User: The target is the flagellar assembly factor FliW from Paenibacillus: MISRQFSFKGSILGFEDFDAFDLKEIEGTSFYQLEALDNSEIKFVVINPFDWKNDYSFILDNSCKEGLKLNDPNDALVMNIVTIKDPFTSSTVNYAAPLVMNVDNGLAMQFVIQDNKTYSSKTPLFDAVKEGGE
The starting binder is this nanobody: QVQLVESGGGVVQAGGSLRLSCAASGSTFRILVMAWYRQAPGNVRRLVAAISDDGIVLNYEDSVRGRFTISRDNAENTVSLQMNSLKPEDTAIYYCNVLLYDRNRGSLENSWGQGTQVTVSS

Here is the predicted structure of the unmutated complex.
């Protein structure tokens, strides 16, 4: 059973005062919501990046693996924060700093990918091919 | 409290056409996406088509591409699905769905219609 609650220990950038979050699927959609347990006004819309960008990949460094006690890669759940824009089709995803969660023990962190030239913190949520931009 | 009212379902012979409509009322939240899903007996509910608040079609299921057209009227908060060249495998309950954004809380939620039956006979 996948844990729905995760301890980020203040690792979400800009939200260092918040530790425990609840991850909830929005039924019938590809979106999830991550909500701080002690303040319902602190919420993030998140996605599973592998459903949206099939070649998404990064190396989690050893200190982060140790901090998450991540011994089995099948325990890693990855989510990326979405910024909802107006219009919705202009919304963006932070692919530069994924949320990495250990579903076995509930430890989590926001991890900043060291190679900052591969992924943007403001990548369009919708494929550039759909927008006709490439 | 969004209420979704679907219409346009029915029985039609293969090769025929139907137009589904769904009106959303009572919403104080921004409607980001309006969509149609369908569920055939014994199967999971699957996305058929989705359209964004600026009228950009976000997706069509591969099996309906070129035959179905989704459209949206933001003044009436209505989404429509024009279904042409209908096949027996299009037989399903069709559900209207809206994805709502509460900008004050930063949250997403969806709402579902009750469904309308479409039956395509050979």
């Amino acid at each position: 059973m996948i844990s729905r609650q995760f301890s980020f220990k203040g690792s979400i950038l800009g939200f260092e005062d918040f530790d425990a979050f609840d991850l909830k699927e929005i039924e019938g959609t590809s979106f999830y919501q991550l909500e701080a347990l002690d303040n319902s006004e602190i919420k993030f819309v998140v996605i599973n990046p592998f459903d949206w960008k099939n070649d998404y990949s990064f190396i989690l460094d050893n200190s982060c693996k140790e901090g998450l006690k991540l011994n089995d890669p099948n325990d890693a759940l990855v989510m990326n924060i979405v910024t909802i824009k107006d219009p919705f089709t202009s919304s963006t995803v932070n692919y530069a700093a994924p949320l990495v969660m250990n579903v076995d023990n509930g430890l989590a962190m926001q991890f900043v990918i060291q190679d900052n030239k591969t992924y943007s913190s403001k990548t369009p949520l919708f494929d550039a091919v759909k927008e006709g931009g490439e | 409290q969004v209420q979704l009212v679907e219409s346009g379902g029915g029985v039609v012979q293969a090769g025929g056409s139907l137009r589904l409509s769904c009106a959303a009322s009572g919403s104080t939240f921004r409607i980001l996406v309006m969509a149609w899903y369908r569920q055939a007996p014994g199967n999971v509910r699957r996305l058929v088509a989705a359209i964004s608040d600026d009228g950009i079609v976000l997706n069509y299921e591969d099996s309906v591409r070129g035959r179905f057209t989704i459209s949206r009227d933001n003044a009436e908060n209505t989404v429509s699905l024009q279904m042409n060249s209908l096949k027996p495998e299009d037989t399903a309950i069709y559900y209207c769905n809206v994805l709502l954004y509460d900008r004050n809380r930063g949250s997403l939620e969806n709402s579902w219609g009750q469904g309308t039956q479409v039956t395509v006979s050979s």
How does it sit?

Advisor: With both chains numbered sequentially, not by an antibody scheme, CDR1 and CDR2 meet the target's I84–T89 loop, where binder R30 forms a salt bridge with D86. CDR3 covers target I26, F31 and V45, and its R105 lies near the target's similarly charged K43. Every structure and outcome here is computed, with none measured in a lab.

User: True or false: with D54A/N104E, the nanobody is predicted to bind less well than at the start.

Advisor: True, it is expected to bind less well. In CDR2, D54 rests on target P87 and T89 and hydrogen-bonds to T89, while alanine only grazes them. In CDR3, position 104 loses a faint contact with target E41. The missing bond is a plausible cause, though neither swap is tested alone. The start remains the working design.

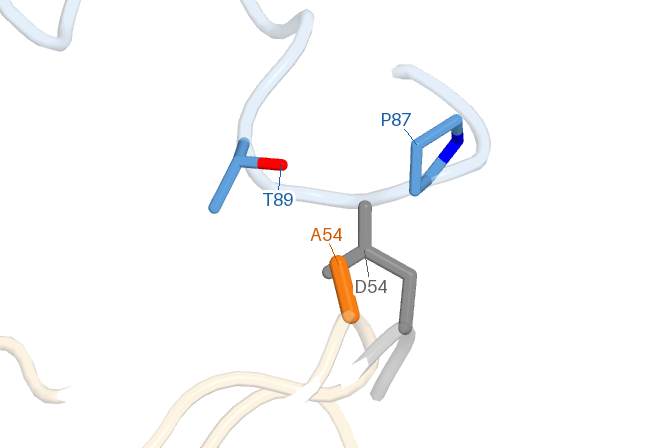
D54A beside target P87 and T89, with old side chains gray, new ones orange and target residues blue. In every panel, a dashed line is a polar contact in that particular model; the text goes by what most predictions agree on, which may be fewer bonds.

User: Is the R103G/R105N mutant a poorer predicted binder than the working design?

Advisor: No, it is predicted to bind better, and both CDR3 swaps carry forward. Position 103 has no stable contact either way. N105 lightly touches target E41 and K43, and binder S107 gains a hydrogen bond to K43. Removing positive charge near that lysine probably relieves repulsion.

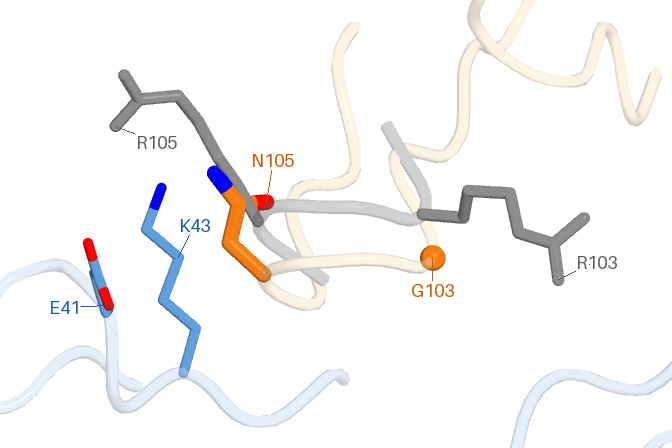
R103G/R105N near target E41 and K43.

User: Give a verdict on L99I: tighter, looser or the same?

Advisor: Looser, by prediction, so leucine stays. This CDR3 residue lies against target F31, whereas isoleucine meets T29 instead. Branching closer to the backbone seems to cost it a good hydrophobic fit with the ring.

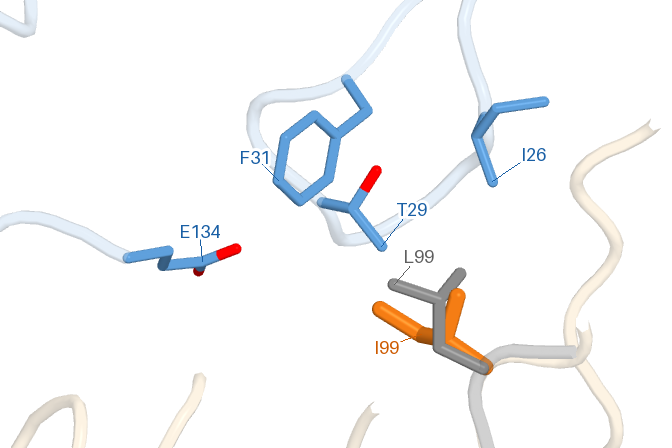
L99I with target I26, T29, F31 and E134.

User: True or false: L32F/N59L weakens predicted binding.

Advisor: True, and the modelled loss is large. In CDR1, F32 still contacts target I84 and F88, but binder R30 loses its hydrogen bond to the K85 backbone and binder D53 no longer packs against F88. In CDR2, position 59 loses only a passing touch of target G132. The bulkier ring may displace its neighbours, though the swaps are not separated. Both are dropped.

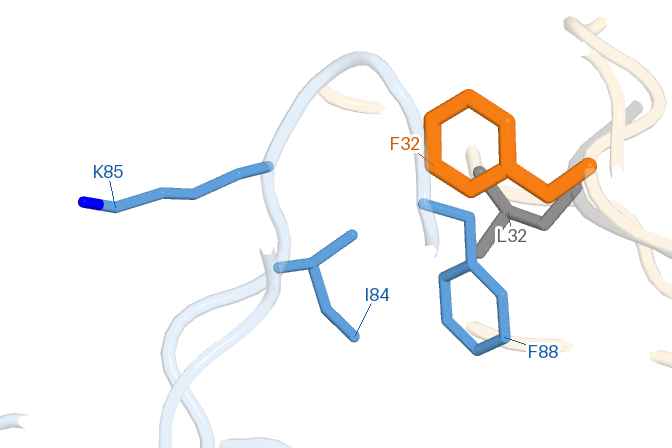
L32F beside target I84, K85 and F88.

User: Does Y101R/N105R make a poorer binder?

Advisor: Yes, far poorer in the prediction, and it is set aside. In CDR3, R101 still reaches target I84, but offers that hydrophobic residue a charged chain in place of an aromatic ring. R105 brings positive charge back near target K43. Either could hurt.

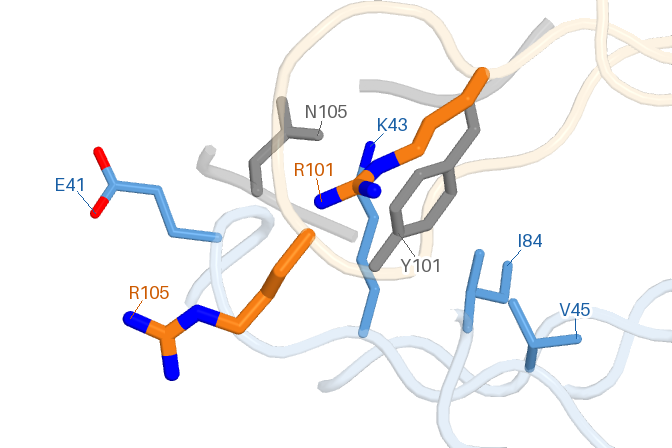
Y101R/N105R with target E41, K43, V45 and I84.

User: What is the verdict on N105D/N110Y?

Advisor: Looser, as modelled, so neither is kept. D105 gains a salt bridge with target K43. Further along CDR3, Y110 trades asparagine's hydrogen bond to the target's E27 backbone for one to G28, and leans on G28 and T29. Framework Y37 loses its own bond to G28, so the new tyrosine may be displacing it.

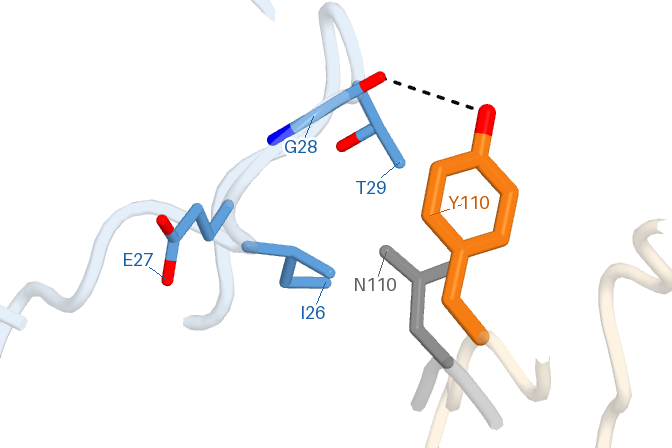
N110Y against target I26, E27, G28 and T29.

User: True or false: with L108F, predicted binding falls below the working design's.

Advisor: True, it is predicted to fall a long way, and leucine stays. F108 keeps this CDR3 position's contacts with target I26, F31 and V45 and its backbone hydrogen bond to Q33, and even adds I84. But binder S107 loses its bond to K43. The ring is probably too large to fit without shifting the loop.

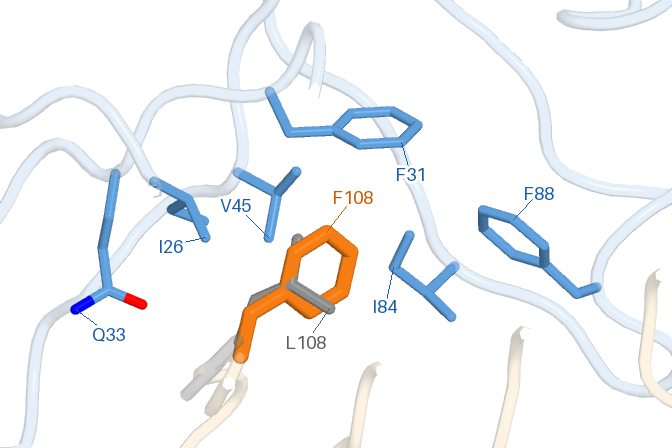
L108F among target I26, F31, Q33, V45, I84 and F88.

User: Is the N59D/S107N mutant a poorer binder?

Advisor: No, it is predicted to be about equivalent, and the working design stands. N107 retains serine's hydrogen bond to target K43 and adds one to Q33, while D59 loses a faint touch of target G132. The added bond brings no evident net gain.

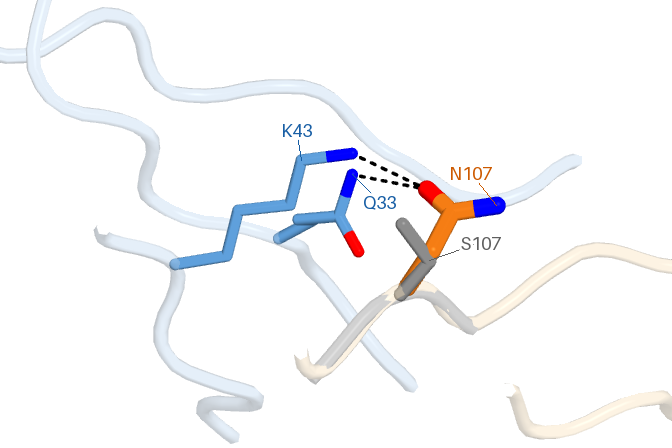
S107N beside target Q33 and K43.

User: Tighter, looser or the same with N105T?

Advisor: About the same, as computed, so asparagine remains. Both side chains merely brush target E41 and K43, suggesting that either small, neutral polar residue serves here.

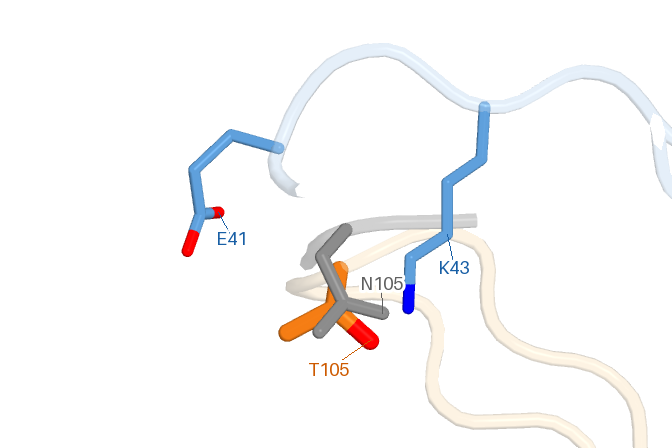
N105T near target E41 and K43.

User: True or false: G103S/N110T costs the nanobody some binding.

Advisor: False; it is expected to bind about as well, and is not adopted. Position 103 still has no lasting contact, and T110 preserves the hydrogen bond to the target's E27 backbone. A compact hydrogen-bond donor appears sufficient.

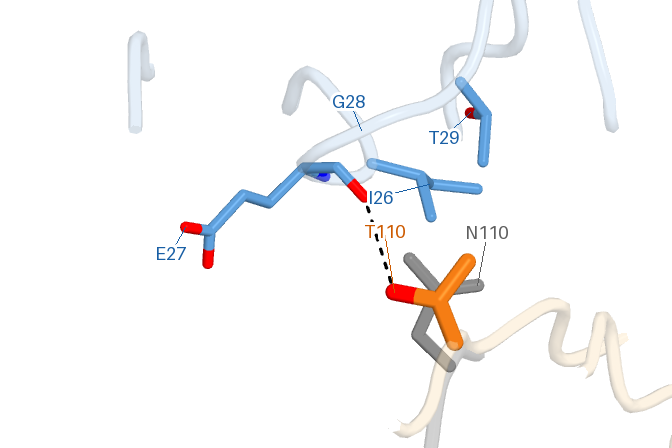
N110T beside target I26, E27, G28 and T29.

User: Is G106N a poorer binder than the working design?

Advisor: No, it is a better predicted binder and becomes the working design. Glycine at this CDR3 position only skims target Q33, K43 and V45. Asparagine hydrogen-bonds to the K43 backbone, and its own backbone bonds to Q33. Binder S107 loses its bond to K43, but the new anchoring on the target's strands apparently outweighs that.

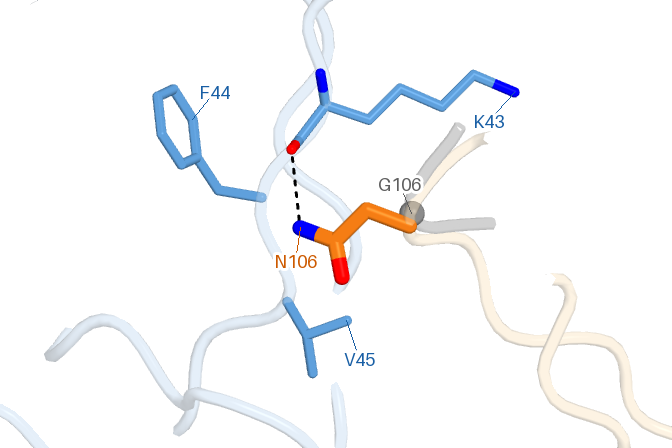
G106N with target K43, F44 and V45.

User: And the verdict on R30Q/L58K?

Advisor: Looser in the prediction, so both are discarded. Q30 keeps the hydrogen bond to the target's K85 backbone but, being neutral, loses the salt bridge with D86. In CDR2, K58 gives up leucine's contact with target F126. Binder V57 moves onto F126 and replaces I56 against T89, seemingly without compensating. Either loss could be responsible.

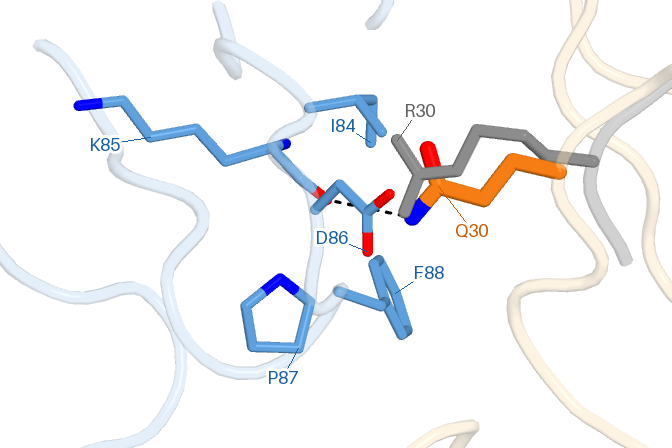
R30Q beside target I84, K85, D86, P87 and F88.

User: True or false: Y101K/S107D lowers predicted binding.

Advisor: True, the expected drop is large, and neither swap is retained. D107 turns a light contact with target K43 into a salt bridge, but binder N106 loses its backbone bond to Q33. K101 still touches target I84, without the ring. Both mutants putting a positive residue at 101 fare much worse, which hints that tyrosine matters, though each carries a second swap.

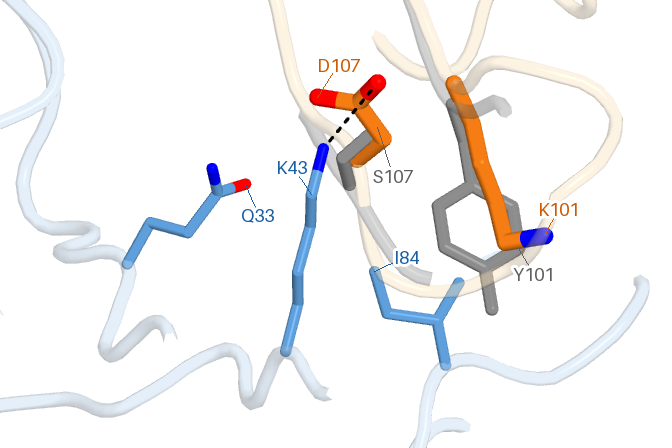
Y101K/S107D with target Q33, K43 and I84.

User: Is the S52A/S107G mutant a poorer binder?

Advisor: No, it is modelled as a better binder, and both swaps are kept. Like the serines before them, A52 in CDR2 only grazes target T89, and G107 grazes Q33 and K43. Their neighbours change more: binder N105 now packs against target E41 and K43, and N106 against K43. Glycine may let CDR3 settle closer, though A52 could contribute.

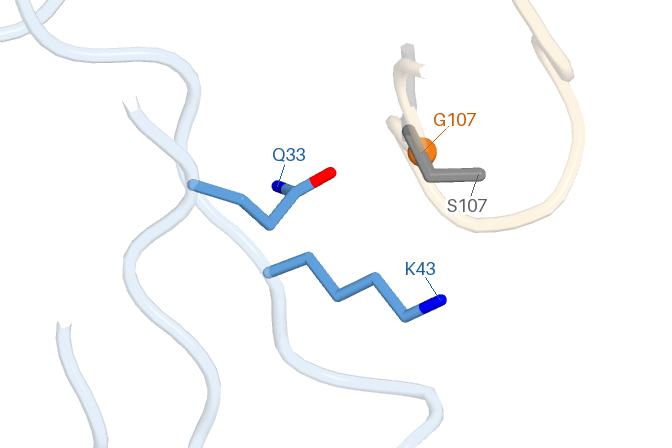
S107G near target Q33 and K43.

User: Give a verdict on N59T/L108I: tighter, looser or the same?

Advisor: About the same by prediction, leaving the working design unchanged. I108 keeps leucine's contacts with target I26, F31 and V45 and the backbone bond to Q33, so a similar-sized aliphatic chain seems to fit. Position 59 still only brushes the target's tail.

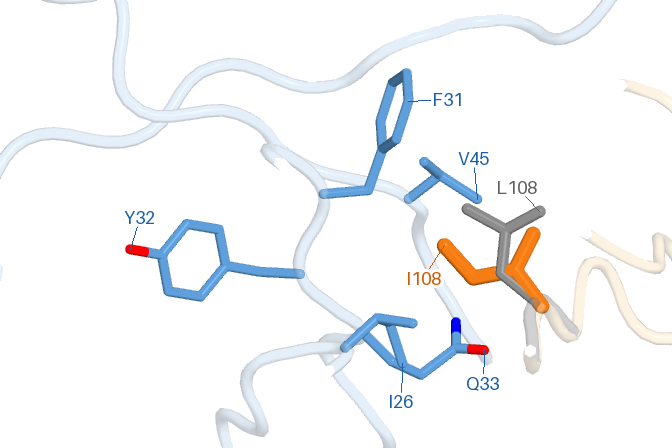
L108I among target I26, F31, Y32, Q33 and V45.

User: Which design comes out best?

Advisor: The one carrying S52A/R103G/R105N/G106N/S107G, predicted to bind far better than the start, with a confidently modelled interface.
Its sequence is: QVQLVESGGGVVQAGGSLRLSCAASGSTFRILVMAWYRQAPGNVRRLVAAIADDGIVLNYEDSVRGRFTISRDNAENTVSLQMNSLKPEDTAIYYCNVLLYDGNNNGLENSWGQGTQVTVSS

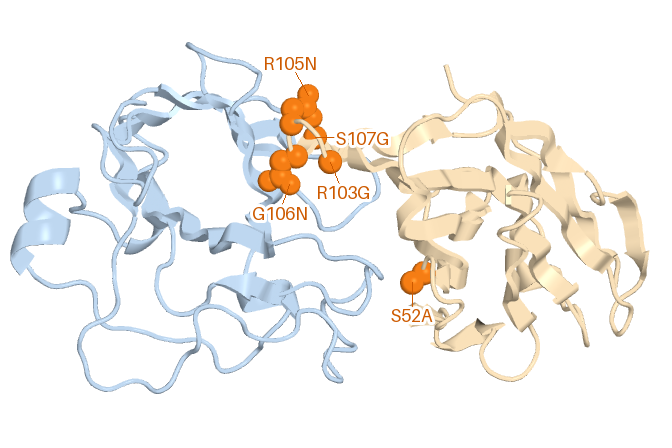
The whole final complex, with the target pale blue, the binder pale orange and side chains that differ from the start as orange spheres.

User: What does this target want from a binder?

Advisor: The predictions favor well-fitted hydrophobic contacts: leucine at binder position 99 against target F31, and leucine or isoleucine, but not phenylalanine, at 108 against I26, F31 and V45. Near target K43, they favor neutral residues, with asparagine or threonine at 105, hydrogen-bonding asparagine at 106 and probably glycine at 107.

Evidence from paired swaps is less certain, but supports keeping binder L32 and Y101 on target I84, L58 on F126, R30 paired with D86, D54 bonded to T89, and a small polar residue at 110 for the E27 backbone. It argues against added bulk at 32 or 110 and positive charge at 101 or 105. Neither mutant with a new salt bridge to K43 is predicted to improve, so preserving the existing fit looks more useful than simply adding contacts.